# An antibody Fv against a ribonuclease P protein

The target was the ribonuclease P protein component from a Flavobacteriaceae bacterium.

Target sequence: MLTEKTTFMKPLKKNSKRVFILKKNSSFNKLFSTGKSFHSGDIVLKSFVNDNELNMIRFGFAVVKNPHFNAVKKNRIKRLLKEAVIKKIDFINESFSSGDYIIAFRGSPATDSEYIFKNVFSVLKKVVLSK

Starting Fv, numbered sequentially along each chain: VH: EVQLQESGPSLVKPSQTLSLTCSVTGDSITGRVSSWIRKFPGNKLEYMGYIFGARYTYYHPSLKSRISITRDTSKNQHYLQLSSVTTEDTATYYCANSSLEYWGEGTLVTVSA VL: DIVLTQSPATLSVTPGDSVSLSCRASQSLRKYLHWYQQKSHESPRLLIKYATESMSGIPSRFSGSGSGTDFTLSINSVETEDFGMYFCQQSDSEPFTFGGGTKLEIK

In silico complex, binder last:
């Protein structure tokens, strides 16, 4: 099992120097099962803070397995989750501890973007307020 | 150990602006959320708002038009300003960290003519 | 706004008694409910965060339970130093709100 923070060097947003994409791998699945949990509506955020790592933040995005999803619907939800985090990237860059974070969606594939953005913003605030 | 201490006037006249300072020792306020809470006579607590960074604030909706929370990281201080005060703003004011684990000692502010 | 209703308003007990303090929320908080103690002339002290997580240095006789809308702070074998006010507070939804408090007093 290899967990290498530097192997995931794709910025979440163009020119970001601290916030990166967390690629789905075995570390991703372990983090999802063992990370600290934060909830808002149908959104769950899992976090693994690593105070001894380089100053890097990595975000991964998931949809909880559900028979009502197909690939198109799943990709739509993942895109909306990513867009929500990008909208708050300055907040995250300034406020989040270095480590790995996964945002997962447990709701209907028909969920609109306003609901997703609202609840992603809420869960991001819960992470910061828990510090 | 982290310590917070409020300072400012104990008496303010109606229509004036209440200004309080929270001085923090034992930890840097950079990268932390700082909160203001007040306790009214009769033991009612109200979460007034918070600041993170230079520009990320949250204010209680009932206070939104009158409240300002700011900070100075070089002094390791947060500031509360509440404008147009009335006697209903008489309370003990506390500063606290984001998890509300560390609280200042509190300062009683009386609004009276 | 989320209303937190604490009961009873006052609880009179003898040292050594075991007690439970109730906090009921007007909507689900999941785990985002916290308990504070405030003694006379002191600042609030965080006892329990996220419904069940005891803070470091808090005596083991204090414990929290519940989720959703019904939460309980339990004190097993009350000691004389435990008398004072107890508040619950929610951090699920802004505006964050406090309960009205329960006064724990000597019988």
């Amino acid at each position: 099992m290899l967990t290498e923070k530097t192997t995931f060097m794709k910025p979440l947003k163009k020119n970001s120097k601290r916030v990166f994409i967390l690629k789905k791998n075995s570390s991703f699945n372990k983090l999802f099962s063992t990370g600290k949990s934060f909830h808002s509506g149908d959104i769950v955020l899992k976090s693994f803070v690593n105070d001894n790592e380089l100053n890097m933040i990595r975000f991964g995005f998931a949809v909880v397995k559900n028979p009502h999803f197909n690939a198109v619907k799943k990709n739509r939800i993942k895109r909306l989750l990513k867009e929500a985090v990008i909208k708050k990237i300055d907040f995250i860059n300034e406020s989040f501890s270095s480590g790995d974070y996964i945002i997962a969606f447990r709701g209907s594939p028909a969920t609109d973007s306003e609901y997703i953005f609202k609840n992603v913003f809420s869960v991001l605030k819960k992470v910061v307020l828990s510090k | 150990e982290v310590q917070l201490q409020e300072s400012g006037p104990s008496l303010v006249k109606p229509s004036q602006t209440l200004s309080l300072t929270c001085s923090v020792t034992g930890d840097s306020i950079t990268g932390r959320v700082s909160s203001w809470i007040r306790k009214f006579p009769g033991n009612k607590l109200e979460y007034m708002g918070y600041i993170f960074g230079a520009r990320y604030t949250y204010y209680h909706p009932s206070l939104k038009s009158r409240i300002s929370i700011t900070r100075d990281t070089s002094k390791n201080q947060h500031y509360l300003q509440l404008s147009s005060v009335t006697t209903e703003d008489t309370a003990t004011y506390y500063c606290a960290n984001s998890s509300l684990e560390y609280w200042g000692e509190g300062t009683l502010v009386t609004v009276s003519a | 706004d989320i209303v937190l209703t604490q009961s009873p308003a006052t609880l009179s007990v003898t040292p050594g008694d075991s007690v439970s303090l109730s906090c009921r929320a007007s909507q689900s908080l999941r785990k985002y409910l916290h308990w504070y103690q405030q003694k006379s002339h002191e600042s609030p002290r965080l006892l329990i965060k996220y419904a069940t997580e005891s803070m470091s240095g808090i005596p083991s006789r204090f414990s929290g339970s519940g989720s959703g809308t019904d939460f309980t702070l339990s004190i097993n074998s009350v000691e004389t130093e435990d008398f004072g006010m107890y508040f619950c507070q929610q951090s699920d939804s802004e505006p964050f709100t406090f309960g009205g408090g329960t006064k724990l007093e000597i019988k």

All structures were modeled, and every verdict on binding is a prediction drawn from them, not a measurement.

## The CDR2 loops

Heavy Y50L underperformed the starting design in silico. In CDR-H2, heavy Tyr50 had rested against target Leu129, which the smaller leucine only grazed, probably for lack of reach. The starting design remained the template, the design on which the next variant was built.

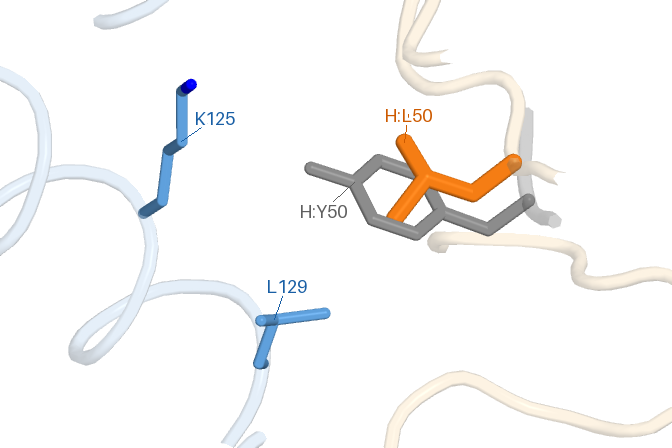
Heavy Y50L is shown with the old side chain in gray, the new one in orange, and target Lys125 and Leu129 in blue. Throughout, dashed lines are the polar contacts of just the one model drawn; the description keeps to bonds found in a majority of the models.

Light Y50F was expected to reduce affinity sharply. This CDR-L2 tyrosine had only brushed target Phe38 and Ser130, yet without its hydroxyl the complex could not be modeled with confidence. Such faint contacts did not explain so large a loss.

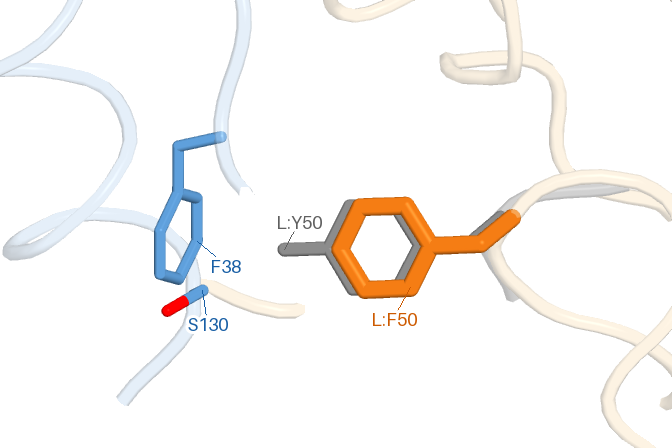
Light Y50F is shown with target Phe38 and Ser130.

With heavy R55H, the variant underperformed in silico. The CDR-H2 arginine had formed a salt bridge with target Glu94, whereas histidine found no lasting partner. Shorter and mostly uncharged, it was presumably a poor match for the carboxylate.

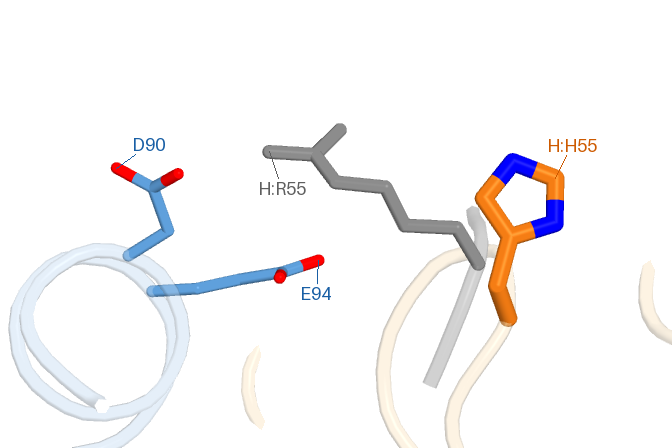
Heavy R55H appears with target Asp90 and Glu94.

## Around the target's C-terminus

Heavy S98R outperformed the template in silico and replaced it. In CDR-H3, the serine had touched target Leu129 and hydrogen-bonded to the backbone of target Lys131, while the arginine merely skimmed Lys131. Elsewhere, hydrogen bonds appeared from heavy Tyr56 to target Glu94 and from heavy Ser99 to the backbone of target Leu129, and the backbone of heavy Gly31 lost its bond to target Lys131. The benefit may therefore have come from a resettling of the interface more than from the arginine's own contact.

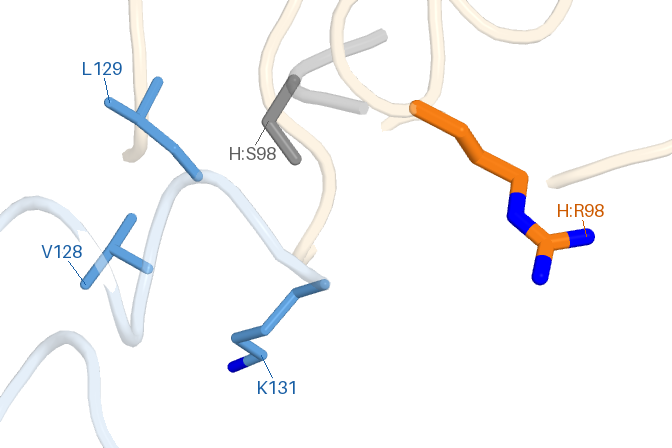
Heavy S98R is shown with target Val128, Leu129 and Lys131.

Light Y50D was expected to reduce affinity relative to this new template. The tyrosine's glancing contact with target Ser130 vanished, and aspartate made no consistent contact, although heavy Tyr56 gained a hydrogen bond to the backbone of target Phe91. Since neither a plain ring nor a small acid could stand in, light Tyr50 may have had a structural role that its contacts did not reveal.

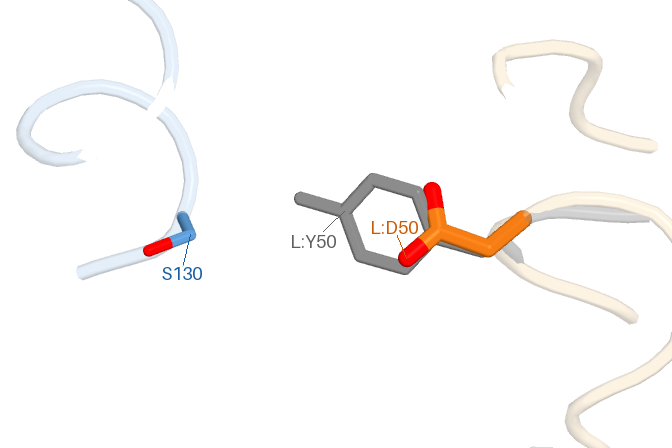
Light Y50D appears with target Ser130.

## Tyrosines of CDR-L1 and CDR-H2

Light Y32V underperformed by a wide margin in silico. The tyrosine had hydrogen-bonded to the backbone of target His39 and lain against both His39 and Lys126, spanning a target strand and helix. The valine variant had no reliable modeled placement, which suggested that a short, branched side chain could not bridge the two.

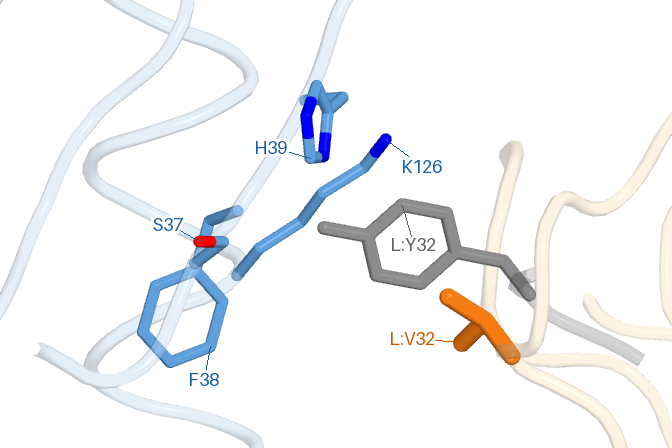
Light Y32V is shown with target Ser37, Phe38, His39 and Lys126.

Heavy Y56V was expected to reduce affinity greatly. The tyrosine had leaned on target Phe91 and Glu94 and hydrogen-bonded to the latter. Valine kept only the contact with Phe91, so hydrophobicity apparently was not enough without tyrosine's length and polar tip.

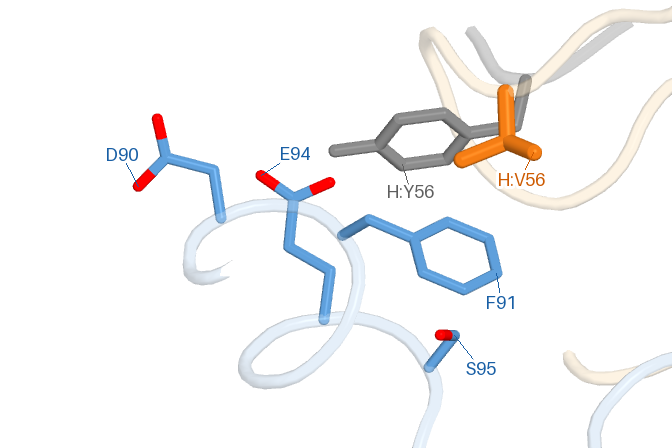
Heavy Y56V is shown with target Asp90, Phe91, Glu94 and Ser95.

## CDR-L3 and the helical lysines

The light D92Q variant underperformed markedly in silico. The aspartate had formed a salt bridge with target Lys126, along with a hydrogen bond from its own backbone. Glutamine kept the backbone bond but replaced the salt bridge with an ordinary hydrogen bond, and light Tyr32 gained contact with target Phe38. The negative charge thus seemed to be what mattered.

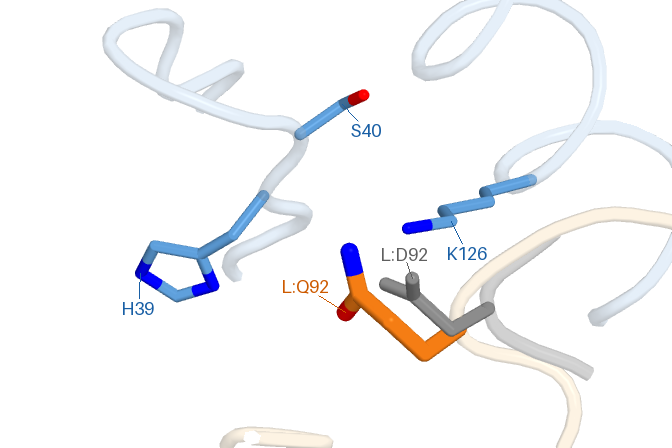
Light D92Q appears with target His39, Ser40 and Lys126.

For light E94Q, a large reduction in affinity was expected. The glutamate had made a salt bridge with target Lys125, and the variant could not be placed on the target with any certainty. Because glutamine is nearly the same size as glutamate, the result again pointed to charge.

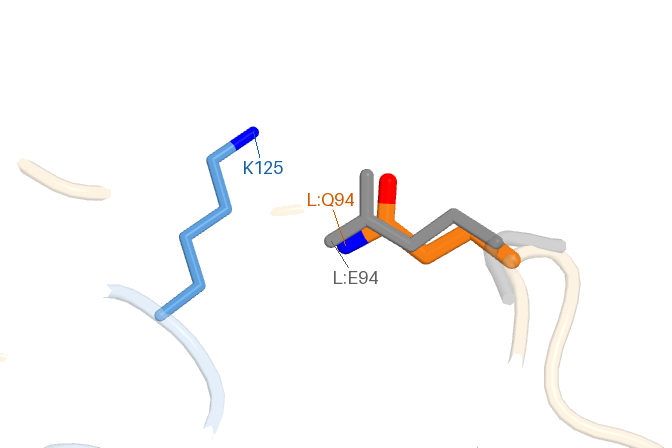
Light E94Q is shown with target Lys125.

Light S91R underperformed the template in silico. Serine had just reached target Lys126, and arginine only grazed that residue and target Leu129. Heavy Phe52 and Ser99 gained contacts with target Lys131, to no net benefit. A bulky cation may have been unwelcome in a loop that paired with lysines, though the contacts did not establish this.

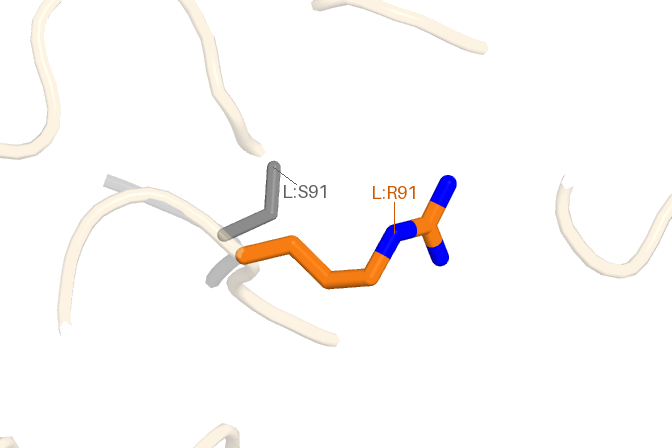
Light S91R is shown with no target residue near enough to draw.

## The CDR1 loops

Heavy G31R was expected to reduce affinity. The CDR-H1 glycine had lightly touched target Lys131, whereas arginine brought its positive charge close to target Arg18. Repulsion plausibly outweighed a new hydrogen bond from heavy Tyr56 to the backbone of target Phe91.

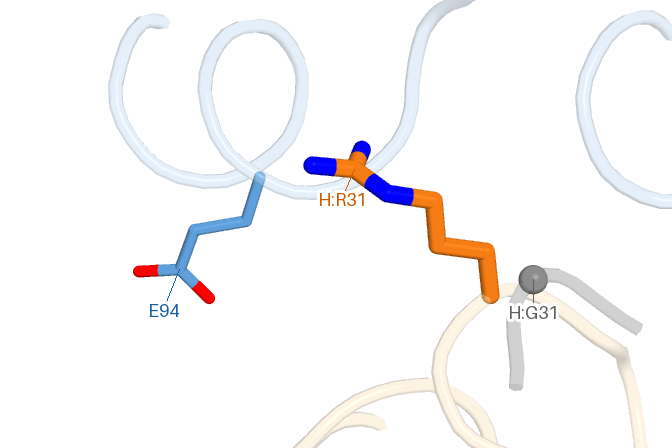
Heavy G31R appears with target Glu94.

Light R30F was expected to enhance affinity, and it joined heavy S98R in the template. The CDR-L1 arginine had lain against target His39 and hydrogen-bonded to the backbone of target Gly41. Phenylalanine kept only the His39 contact. A flat ring may have suited the imidazole better, or shedding a positive charge may have helped against this lysine-rich target.

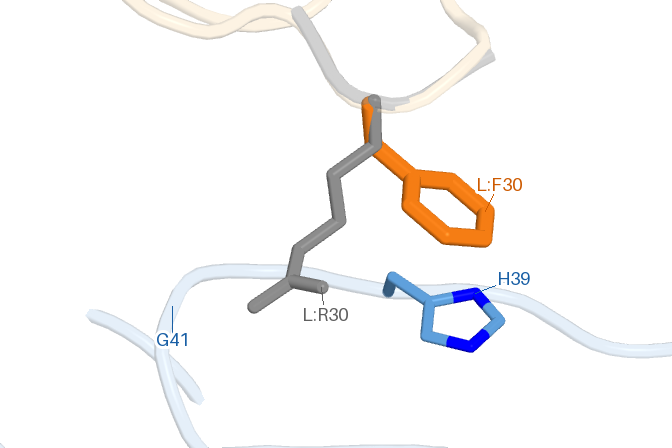
Light R30F is shown with target His39 and Gly41.

## The helical face and the neighboring strand

Heavy F52M outperformed the template in silico and was carried forward. In CDR-H2, phenylalanine had contacted target Ser95 and Val128, while methionine nestled among target Phe91, Lys125, Val128 and Leu129. Its flexible chain probably fitted this largely nonpolar patch better than a rigid ring.

The neighbors changed partners too. Heavy Tyr56 lost its hydrogen bond to target Glu94 and settled against target Phe121 and Lys125. Heavy Tyr50 no longer rested on target Leu129, and heavy Arg55 lost its salt bridge to target Glu94. Contacts that had seemed valuable earlier could apparently be traded for a better overall fit.

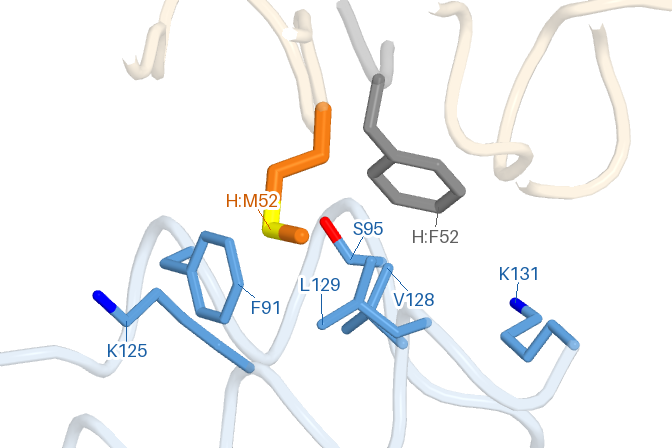
Heavy F52M is shown with target Phe91, Ser95, Lys125, Val128, Leu129 and Lys131.

Heavy R32H left predicted affinity about the same and was not kept. At this CDR-H1 position, histidine made fuller contact with target Lys131 than the arginine's passing touch, but the added contact brought no evident advantage.

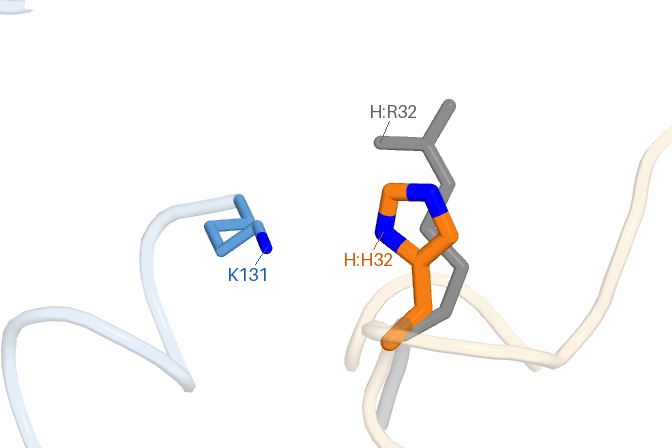
Heavy R32H appears with target Lys131.

Light Y32F underperformed in silico. The ring still lay against target Lys126 and now also met target Phe38, but the hydrogen bond to the backbone of target His39 was gone. Light Lys31 also lost its bond to the backbone of target Ser37. Together with the larger loss for valine on an earlier template, this suggested that both ring and hydroxyl contributed.

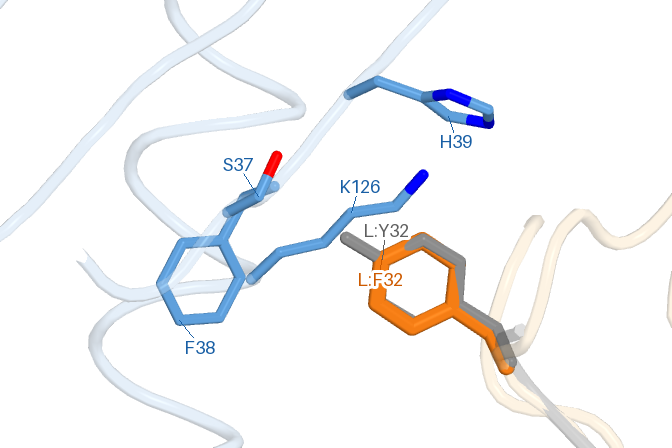
Light Y32F is shown with target Ser37, Phe38, His39 and Lys126.

Heavy G53H roughly matched the template in silico and was not adopted. The CDR-H2 glycine had scarcely reached target Ser95. Histidine hydrogen-bonded to target Glu94 and Ser95 and pressed against Glu94, while heavy Tyr50 regained target Leu129. The extra contacts did not account for the tie, though the cost of stripping water from polar groups may have offset them.

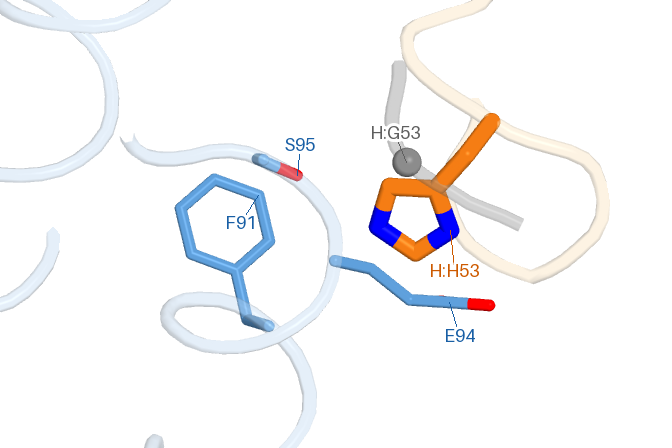
Heavy G53H is shown with target Phe91, Glu94 and Ser95.

## The whole interface

The best design combined heavy F52M/S98R with light R30F. It far outperformed the starting design in silico, and its interface was modeled with confidence.

Final sequence: VH: EVQLQESGPSLVKPSQTLSLTCSVTGDSITGRVSSWIRKFPGNKLEYMGYIMGARYTYYHPSLKSRISITRDTSKNQHYLQLSSVTTEDTATYYCANRSLEYWGEGTLVTVSA VL: DIVLTQSPATLSVTPGDSVSLSCRASQSLFKYLHWYQQKSHESPRLLIKYATESMSGIPSRFSGSGSGTDFTLSINSVETEDFGMYFCQQSDSEPFTFGGGTKLEIK

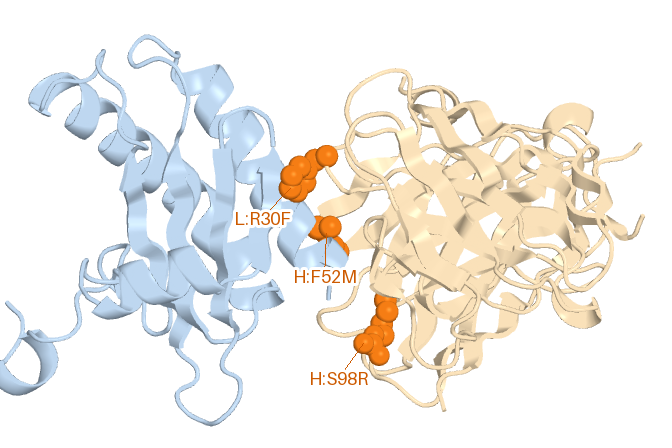
The final complex is shown with the target in pale blue, the binder in pale orange, and the side chains that differ from the start as orange spheres.

The predictions favored a binder that covered target Val128 and Leu129 with nonpolar side chains: a flexible methionine at heavy 52, together with heavy Val33 and light Phe96. Beside them, heavy Tyr56 supplied a ring for target Phe121 and Lys125 and a hydrogen bond to that lysine, while heavy Ser99 bonded to the backbone of target Leu129. Arginine was preferred to serine at heavy 98, perhaps for indirect reasons.

On the light chain, the predictions favored acids opposite the lysines, with light Asp92 facing target Lys126 and light Glu94 facing target Lys125. Along the target strand, they favored an aromatic ring at light 30 against target His39, and hydrogen bonds to the target backbone from light Lys31 and Tyr32.

The models argued against neutralizing either CDR-L3 acid, replacing the tyrosines at light 32, light 50 or heavy 56, and placing arginine at light 91 or heavy 31. Leucine at heavy 50 and histidine at heavy 55 were also disfavored, although both were tried only before heavy Met52 changed that loop's contacts.